# Fitting a nanobody to TrbM

How can one small protein complement a surface that is greasy, polar and charged within a short span? The site on the target, TrbM from Gammaproteobacteria, poses this problem. Its helices expose hydrophobic and charged side chains, a glycine-rich loop offers backbone and hydroxyl groups, and another loop is acidic.

Target sequence: MKKTLLSTAFLCITASVSVPAQADNACKVVICLFGKMTGTSGGAGCHSAEKQFFSLNAFKKREHFNPAKTFALRQAFLGECIEADPATVSQVLSQFGRIRG

Starting nanobody: EVQLVESGGGQVETGGSLRLSCQASGSTDSIAFEAWFRQRPGKEREFVATIFVGNGITTYGSSVKGRFTISRDNAKSTVYLQMNSLKPEDTAVYYCYATSSGGESWGQGTQVTVSS

The two are predicted to dock like this:
Amino acid sequence: MKKTLLSTAFLCITASVSVPAQADNACKVVICLFGKMTGTSGGAGCHSAEKQFFSLNAFKKREHFNPAKTFALRQAFLGECIEADPATVSQVLSQFGRIRG
Amino acid sequence: EVQLVESGGGQVETGGSLRLSCQASGSTDSIAFEAWFRQRPGKEREFVATIFVGNGITTYGSSVKGRFTISRDNAKSTVYLQMNSLKPEDTAVYYCYATSSGGESWGQGTQVTVSS
Repeated sequence: MKKTLLSTAFLCITASVSVPAQADNACKVVICLFGKMTGTSGGAGCHSAEKQFFSLNAFKKREHFNPAKTFALRQAFLGECIEADPATVSQVLSQFGRIRG
Repeated sequence: EVQLVESGGGQVETGGSLRLSCQASGSTDSIAFEAWFRQRPGKEREFVATIFVGNGITTYGSSVKGRFTISRDNAKSTVYLQMNSLKPEDTAVYYCYATSSGGESWGQGTQVTVSS
């Protein structure tokens, strides 16, 4: 009895793409905001990352901006970049974590 | 637009060293920063190191800081990753990344395998 396991040469196809990893997206945000903090441009590739970060805004009742909750949201988001240097993340949040985007 | 080609991957023993290169071509004058990411087996892609072209500032992933050094030859539009004191957990596909006026670009990746 021949078992033809054509182990499907999956041509490595996983082209069905899996969503790009969320962790590398948060890491791009950390990088782009760190560059902004040090006074350098991250270029057009950072526009989306900056928008994403500054779009994280929390509000109290009646849509009053809440800086403390905004900081918490942004801290949680940057924490998705597990490899980020904690000092870098802390500096970014110190400068940008509480400002309305 | 920018195209990125990595080289320098291979197999090395624990404690060894490798140097990765990433050659950029195309609209390279518009590159704002370059970085290395890696994807370890069974894990999501993760940050390794970055260098900003404008001011030369670097930052590193916490697991590689002190062992890896990113550098750039601006004249050649080439970024390097010097990897020292390699560990089995550094086994991954390493990807070069750049941002430019055309957005972002990724290389195809180069395999690094660290044997015990």

Every structure and binding verdict here comes from computation, with no experiment behind it. Residues are numbered sequentially along each chain, not by an antibody scheme. All mutations are in the binder, and each trial is compared with the template, the best design so far. The binder starts out touching the target with its framework and its variable loops, CDR1, CDR2 and CDR3.

## The binder's loops and the target's helices

Trial 1. In CDR3, Ser100 grazes target Ala44 and Gly45, while Glu104 forms a salt bridge with target Lys28. Is serine 100 to tyrosine, with glutamate 104 to lysine, affinity-enhancing, affinity-reducing or affinity-neutral?

Result: Predicted to be strongly affinity-reducing, so the template stays. The variant has no reliable binding position. Repulsion between the new lysine and target Lys28 is a plausible cause, though the tyrosine may contribute.

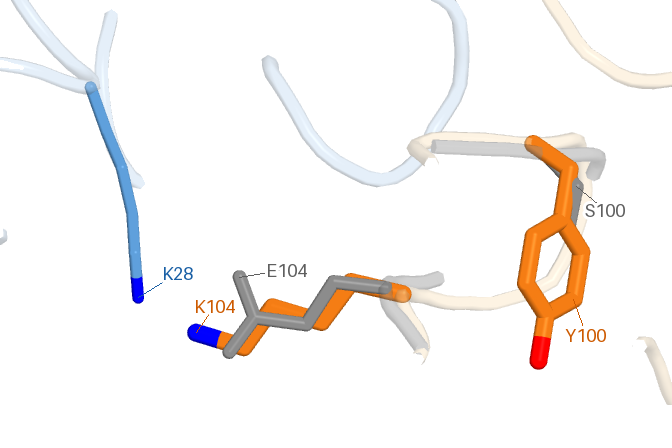
Serine 100 to tyrosine and glutamate 104 to lysine, overlaid on the earlier pose, with old side chains gray, new ones orange and target Lys28 blue. Dashes in these pictures mark polar contacts in a single prediction; the description keeps to bonds found in a majority of the models.

Trial 2. Phe52 in CDR2 rests against target Ile31, Gly35 and Thr40, and Gly103 in CDR3 skims target Ala44 and Gly45. Would phenylalanine 52 to aspartate, with glycine 103 to threonine, hurt binding?

Result: Yes, it is predicted to hurt badly. The complex cannot be modelled with confidence. A negative charge may sit poorly beside the target's nonpolar Ile31, but the mutations are not tested separately.

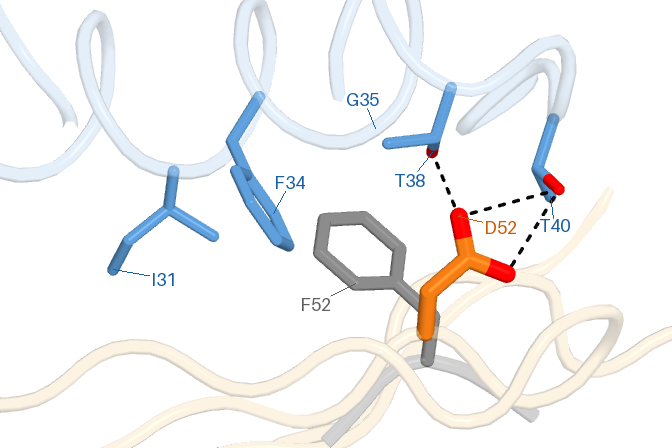
Phenylalanine 52 to aspartate, near target Ile31, Gly35 and Thr40.

Trial 3. Ala32 in CDR1 touches target Gly42, and Tyr97 in CDR3 lies against target Lys28. Would ordering alanine 32 to valine with tyrosine 97 to arginine give you a better binder?

Result: No, a far worse one is expected. No dependable arrangement emerges. Arginine might repel target Lys28, or the branched valine might crowd the glycine-rich loop.

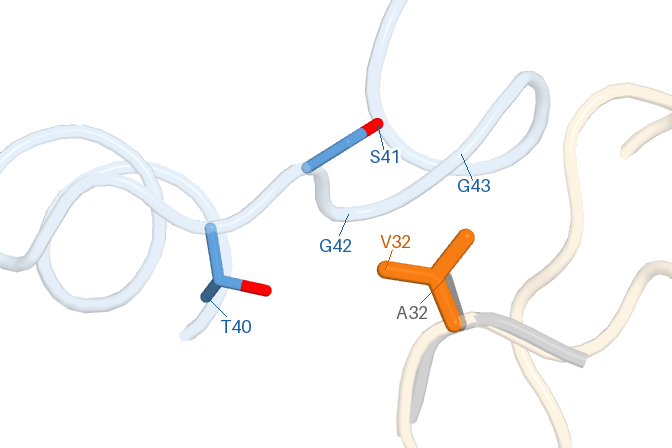
Alanine 32 to valine, overlaid on the earlier pose beside target Thr40, Ser41, Gly42 and Gly43.

Trial 4. Binder Glu104 still pairs with target Lys28. How would you categorise glutamate 104 to tyrosine alone?

Result: Strongly affinity-reducing, by prediction. The binder's placement becomes uncertain. Tyrosine cannot form a salt bridge, which suggests that the negative charge here helps anchor the complex.

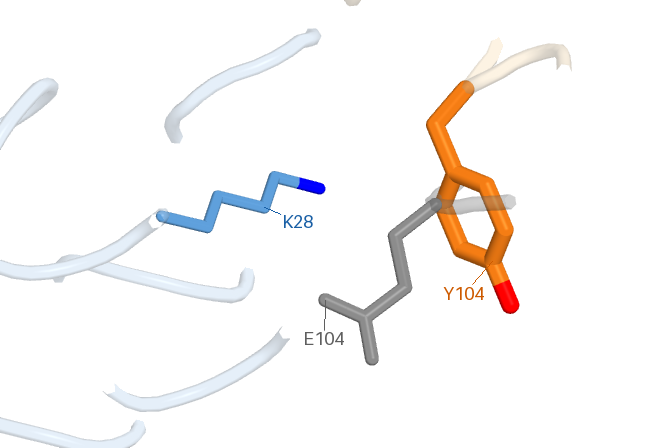
Glutamate 104 to tyrosine, beside target Lys28.

## Around the glycine-rich loop

Trial 5. Thr99 in CDR3 hydrogen-bonds to the backbone of target Gly42 and touches target Gly45. Would threonine 99 to glutamine hurt how the binder sticks?

Result: No, little effect is predicted, and the mutation is not kept. Gln99 retains the Gly45 contact without the hydrogen bond. Binder Phe47 gains contact with target Glu83, while binder Phe37 and Tyr97 lose helix contacts, so the changes may cancel.

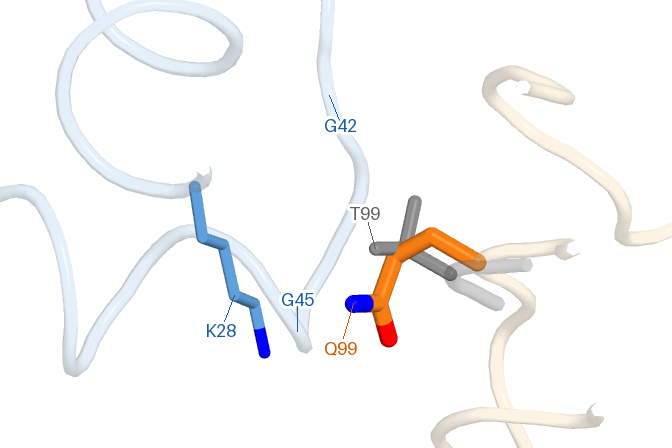
Threonine 99 to glutamine, with target Lys28, Gly42 and Gly45.

Trial 6. Thr50 in CDR2 sits against target Ile31, and binder Ser100 brushes target Ala44 and Gly45. Would threonine 50 to tryptophan with serine 100 to methionine make a better binder?

Result: No, the prediction is much worse. Trp50 reaches target Phe34 as well as Ile31, while Met100 makes only glancing contact. Binder Asn55 loses target Thr40, and binder Thr59 loses target Phe34 and its hydrogen bond to Thr88. The bulky ring may push its neighbours away, although it is not tested alone.

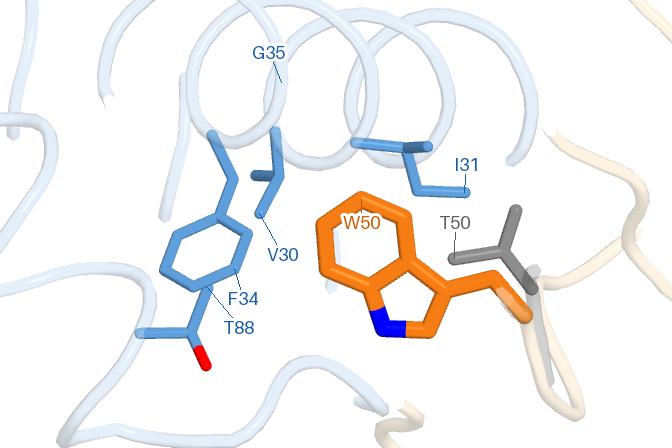
Threonine 50 to tryptophan, near target Ile31, Phe34 and Thr88.

Trial 7. Asn55 in CDR2 leans on target Thr40. Does asparagine 55 to glutamine enhance affinity, reduce it or leave it unchanged?

Result: It enhances predicted affinity, and this variant becomes the template. Gln55 hydrogen-bonds to target Thr40, probably because the extra methylene brings its amide within reach. That apparently outweighs some packing lost by binder Phe33 and Phe37.

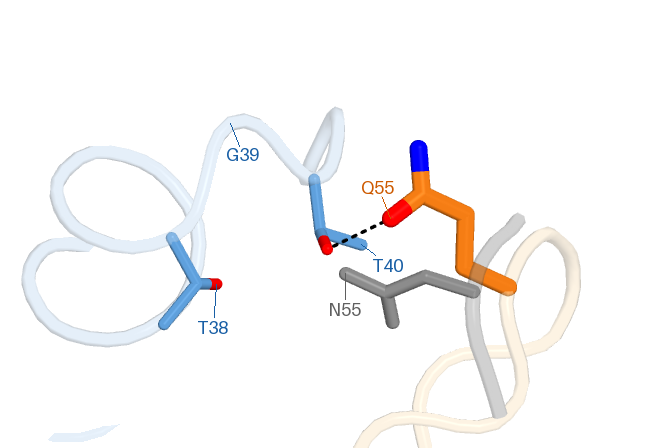
Asparagine 55 to glutamine, beside target Thr38, Gly39 and Thr40.

Trial 8. Binder Ala32 lies against target Gly42. Would alanine 32 to serine weaken binding?

Result: No, the computed effect is negligible, and alanine stays. Serine keeps the contact and adds a hydrogen bond to the backbone of target Gly42. That bond may only repay the cost of taking the hydroxyl out of water.

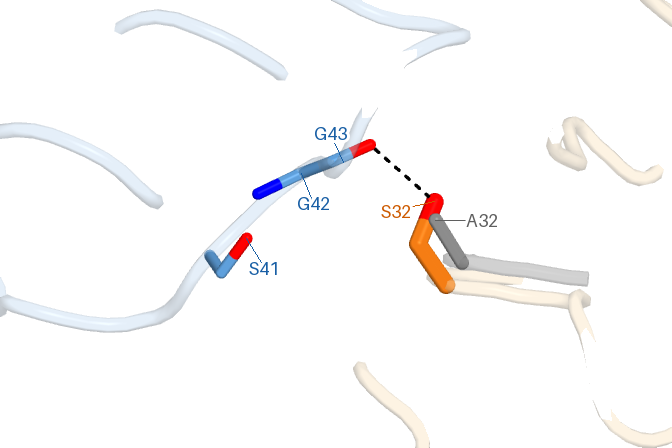
Alanine 32 to serine, with target Ser41, Gly42 and Gly43.

Trial 9. Asp29 in CDR1 has no consistent target contact, and binder Thr99 now only grazes target Gly45. Would ordering aspartate 29 to serine with threonine 99 to isoleucine get you a better binder?

Result: Yes, a better one is predicted, and both mutations enter the template. Ile99 nestles against target Lys28 and Gly45, Ser29 remains unengaged, and binder Phe33 loses target Cys46. Isoleucine plausibly suits the hydrocarbon stem of the lysine, though an indirect benefit from Ser29 cannot be excluded.

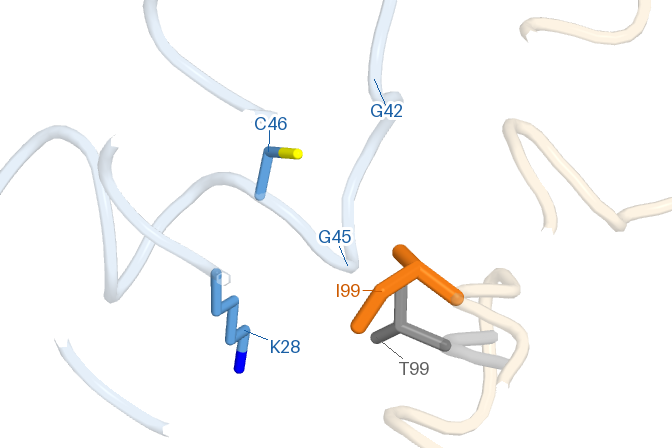
Threonine 99 to isoleucine, among target Lys28, Gly42, Gly45 and Cys46.

Trial 10. Binder Ile99 contacts target Lys28 and Gly45, and binder Ser100 just reaches that glycine. How would you categorise isoleucine 99 to lysine with serine 100 to glutamine?

Result: Sharply affinity-reducing in the model. Lys99 keeps target Gly45 but loses Lys28, and Gln100 stays peripheral. Despite gains elsewhere, binder Glu44, Glu46 and Phe47 let go of target Ile82. Repulsion between the lysines may shift the binder, though the glutamine could share responsibility.

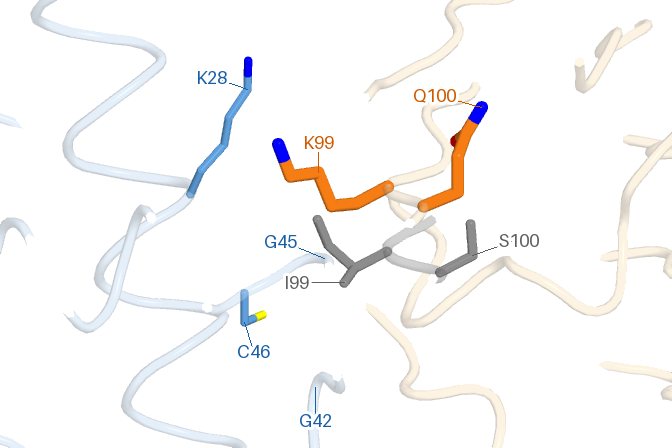
Isoleucine 99 to lysine and serine 100 to glutamine, near target Lys28 and Gly45.

## The target's threonines and Lys28

Trial 11. Binder Phe52 covers target Ile31, Gly35 and Thr40, while binder Glu104 has only a faint contact with target Lys28 in this template. Would phenylalanine 52 to glutamine, with glutamate 104 to aspartate, hurt binding?

Result: No, it is actually predicted to help, and both mutations are carried forward. Gln52 hydrogen-bonds to target Thr38 and Thr40, and Asp104 forms a salt bridge with target Lys28. Binder Phe33 spreads onto target Gly35, Thr40 and Gly42, while binder Ala32, Phe47 and Thr59 give up contacts. The neutral amide seems to suit the threonines, and the shorter acid may meet the lysine better, but neither can take sole credit.

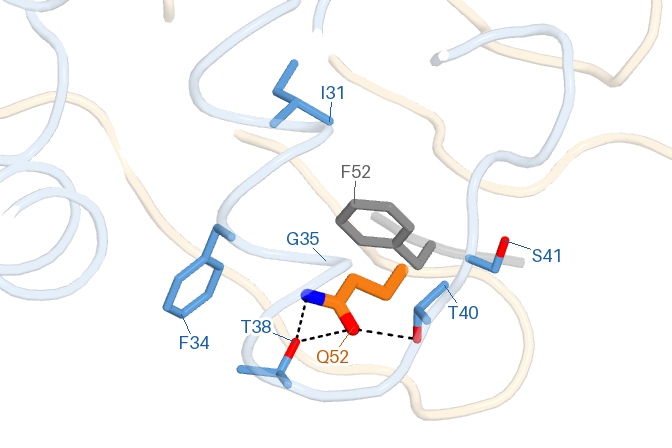
Phenylalanine 52 to glutamine, with target Ile31, Gly35, Thr38 and Thr40.

Trial 12. Binder Asp104 now holds target Lys28 in a salt bridge. Would aspartate 104 to glycine give you a better binder than you have?

Result: No, a far worse one is computed, with no trustworthy binding position. Glycine removes the charge and may loosen the loop. Together with the tyrosine result at this position, this points to a need for an acid.

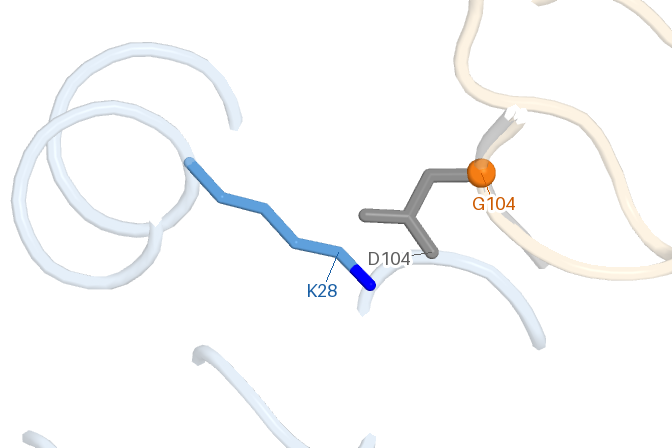
Aspartate 104 to glycine, overlaid on the earlier pose beside target Lys28.

Trial 13. Binder Gly103 skims target Gly45, next to the pairing of binder Asp104 with target Lys28. Is glycine 103 to arginine, with aspartate 104 to tyrosine, enhancing, reducing or neutral?

Result: It greatly reduces predicted affinity. The model cannot settle how the proteins meet. Losing the acid is probably enough to explain this, so the arginine's own effect is unknown.

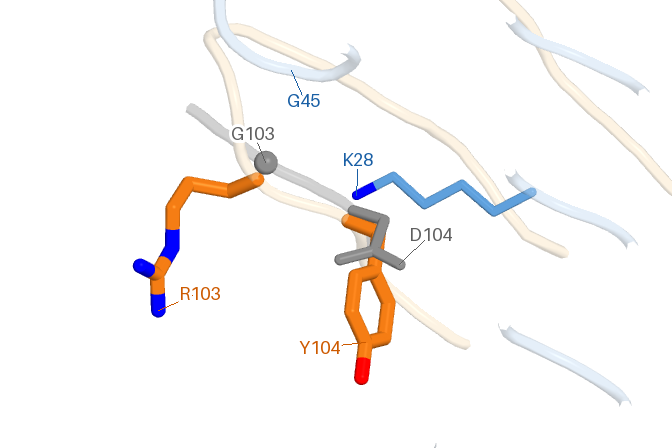
Glycine 103 to arginine and aspartate 104 to tyrosine, overlaid on the earlier pose with target Lys28 and Gly45.

## The surface from target Gly45 to Ile31

Trial 14. Binder Gly103 makes only light contact with target Gly45. Would glycine 103 to alanine hurt the binder's grip?

Result: No real effect is expected, and the template is unchanged. Ala103 has no lasting target contact, so its methyl group probably has little to add or obstruct.

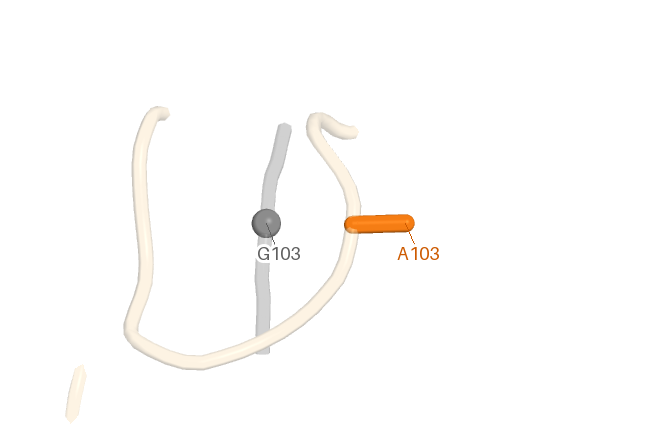
Glycine 103 to alanine, with the old binder overlaid on the new pose and no target residue near enough to draw.

Trial 15. Binder Thr50 rests on target Ile31, and binder Ser100 brushes target Gly42 and Gly45. Would ordering threonine 50 to serine with serine 100 to glycine improve on the template?

Result: No, an equivalent binder is predicted, and neither mutation is kept. Ser50 still touches target Ile31, and Gly100 forms a backbone-to-backbone hydrogen bond with target Gly45. Losses may offset this: among other shifts, binder Ile99 trades target Lys28 for Cys32, and binder Gln55 loses its bond to target Gly39.

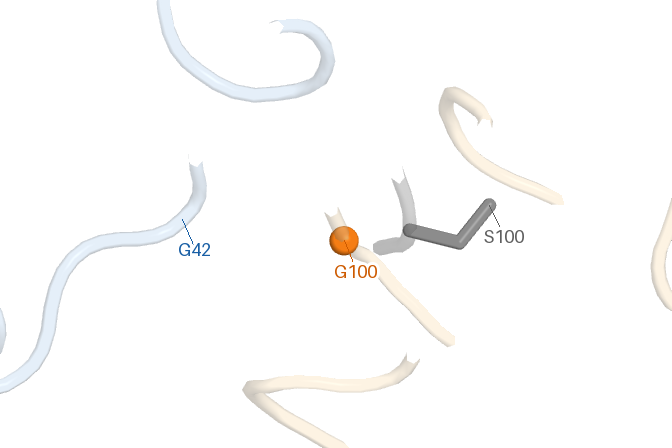
Serine 100 to glycine, near target Gly42.

Trial 16. Ser101 in CDR3 scarcely reaches target Ala44 and Gly45. How would you categorise serine 101 to threonine?

Result: Affinity-neutral by prediction, so serine stays. Thr101 only grazes target Gly42, Ala44 and Gly45, and is probably too peripheral for an added methyl group to matter.

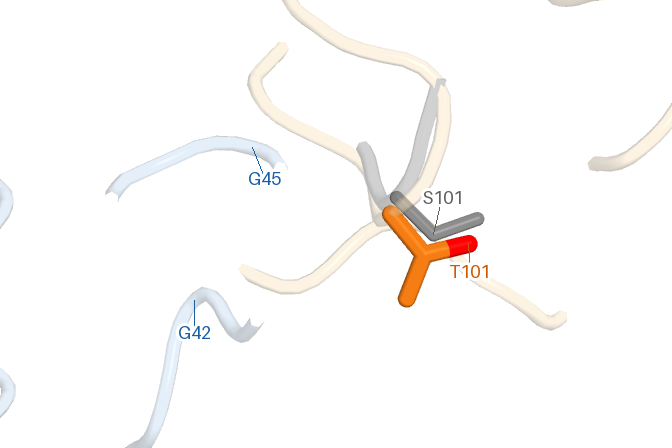
Serine 101 to threonine, near target Gly42 and Gly45.

Trial 17. Binder Gln52 hydrogen-bonds to target Thr38 and Thr40, and binder Ile99 lies against target Lys28, Ile31 and Gly45. Would glutamine 52 to phenylalanine, with isoleucine 99 to phenylalanine, hurt binding?

Result: Yes, it is predicted to hurt, and the template stands. Phe52 regains its original packing at the expense of the hydrogen bonds, and Phe99 trades target Ile31 for Cys46. Some contacts return elsewhere, but binder Phe33 withdraws from target Gly35, Thr40 and Gly42. A poorer fit to the glycine-rich loop is a likely cause, though either mutation could be responsible.

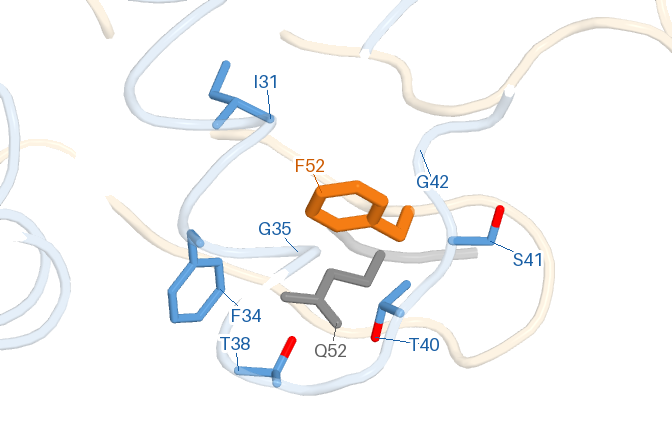
Glutamine 52 to phenylalanine, among target Ile31, Gly35, Thr38, Thr40 and Gly42.

## The whole interface

The best design comes from trial 11 and is predicted to bind far better than the starting nanobody, with a confidently modelled interface. It carries aspartate 29 to serine, phenylalanine 52 to glutamine, asparagine 55 to glutamine, threonine 99 to isoleucine and glutamate 104 to aspartate.

Final sequence: EVQLVESGGGQVETGGSLRLSCQASGSTSSIAFEAWFRQRPGKEREFVATIQVGQGITTYGSSVKGRFTISRDNAKSTVYLQMNSLKPEDTAVYYCYAISSGGDSWGQGTQVTVSS

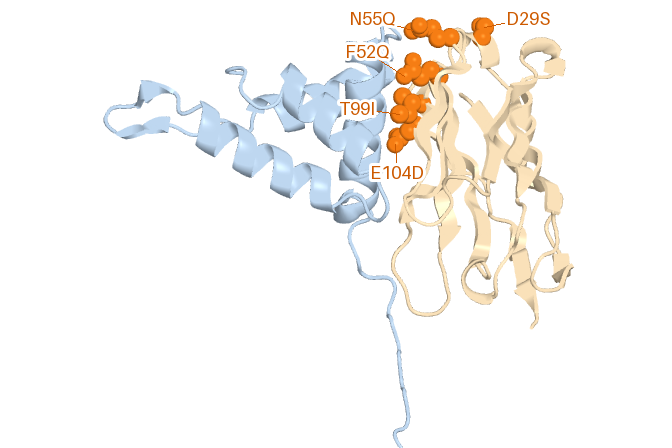
The final complex, with the target pale blue, the binder pale orange and side chains that differ from the start as orange spheres.

The predictions most clearly favor an acid at binder position 104, facing target Lys28. They also favor glutamine at 55 to hydrogen-bond with the target's Thr38 to Thr40 stretch. A neutral amide at binder position 52 and an aliphatic side chain at 99 look suitable too, although that evidence comes from paired mutations.

Several untested binder residues also carry the modelled interface. Phe33 covers target Ile31 and the glycine-rich loop, while Ile57 and Thr59 meet target Phe34. In the binder's framework, Arg45 and Lys65 form salt bridges with target Asp24 and Asp85, and Phe47, Ser62 and Ser63 hydrogen-bond to the target loop at Ile82 and Glu83.

Swaps among small side chains at binder positions 32, 50, 100, 101 and 103 make little predicted difference. Paired trials counsel caution with aspartate at 52, tryptophan at 50 and positive charges at 97 or 99. Above all, the predictions favor avoiding any mutation that takes away the acid opposite target Lys28.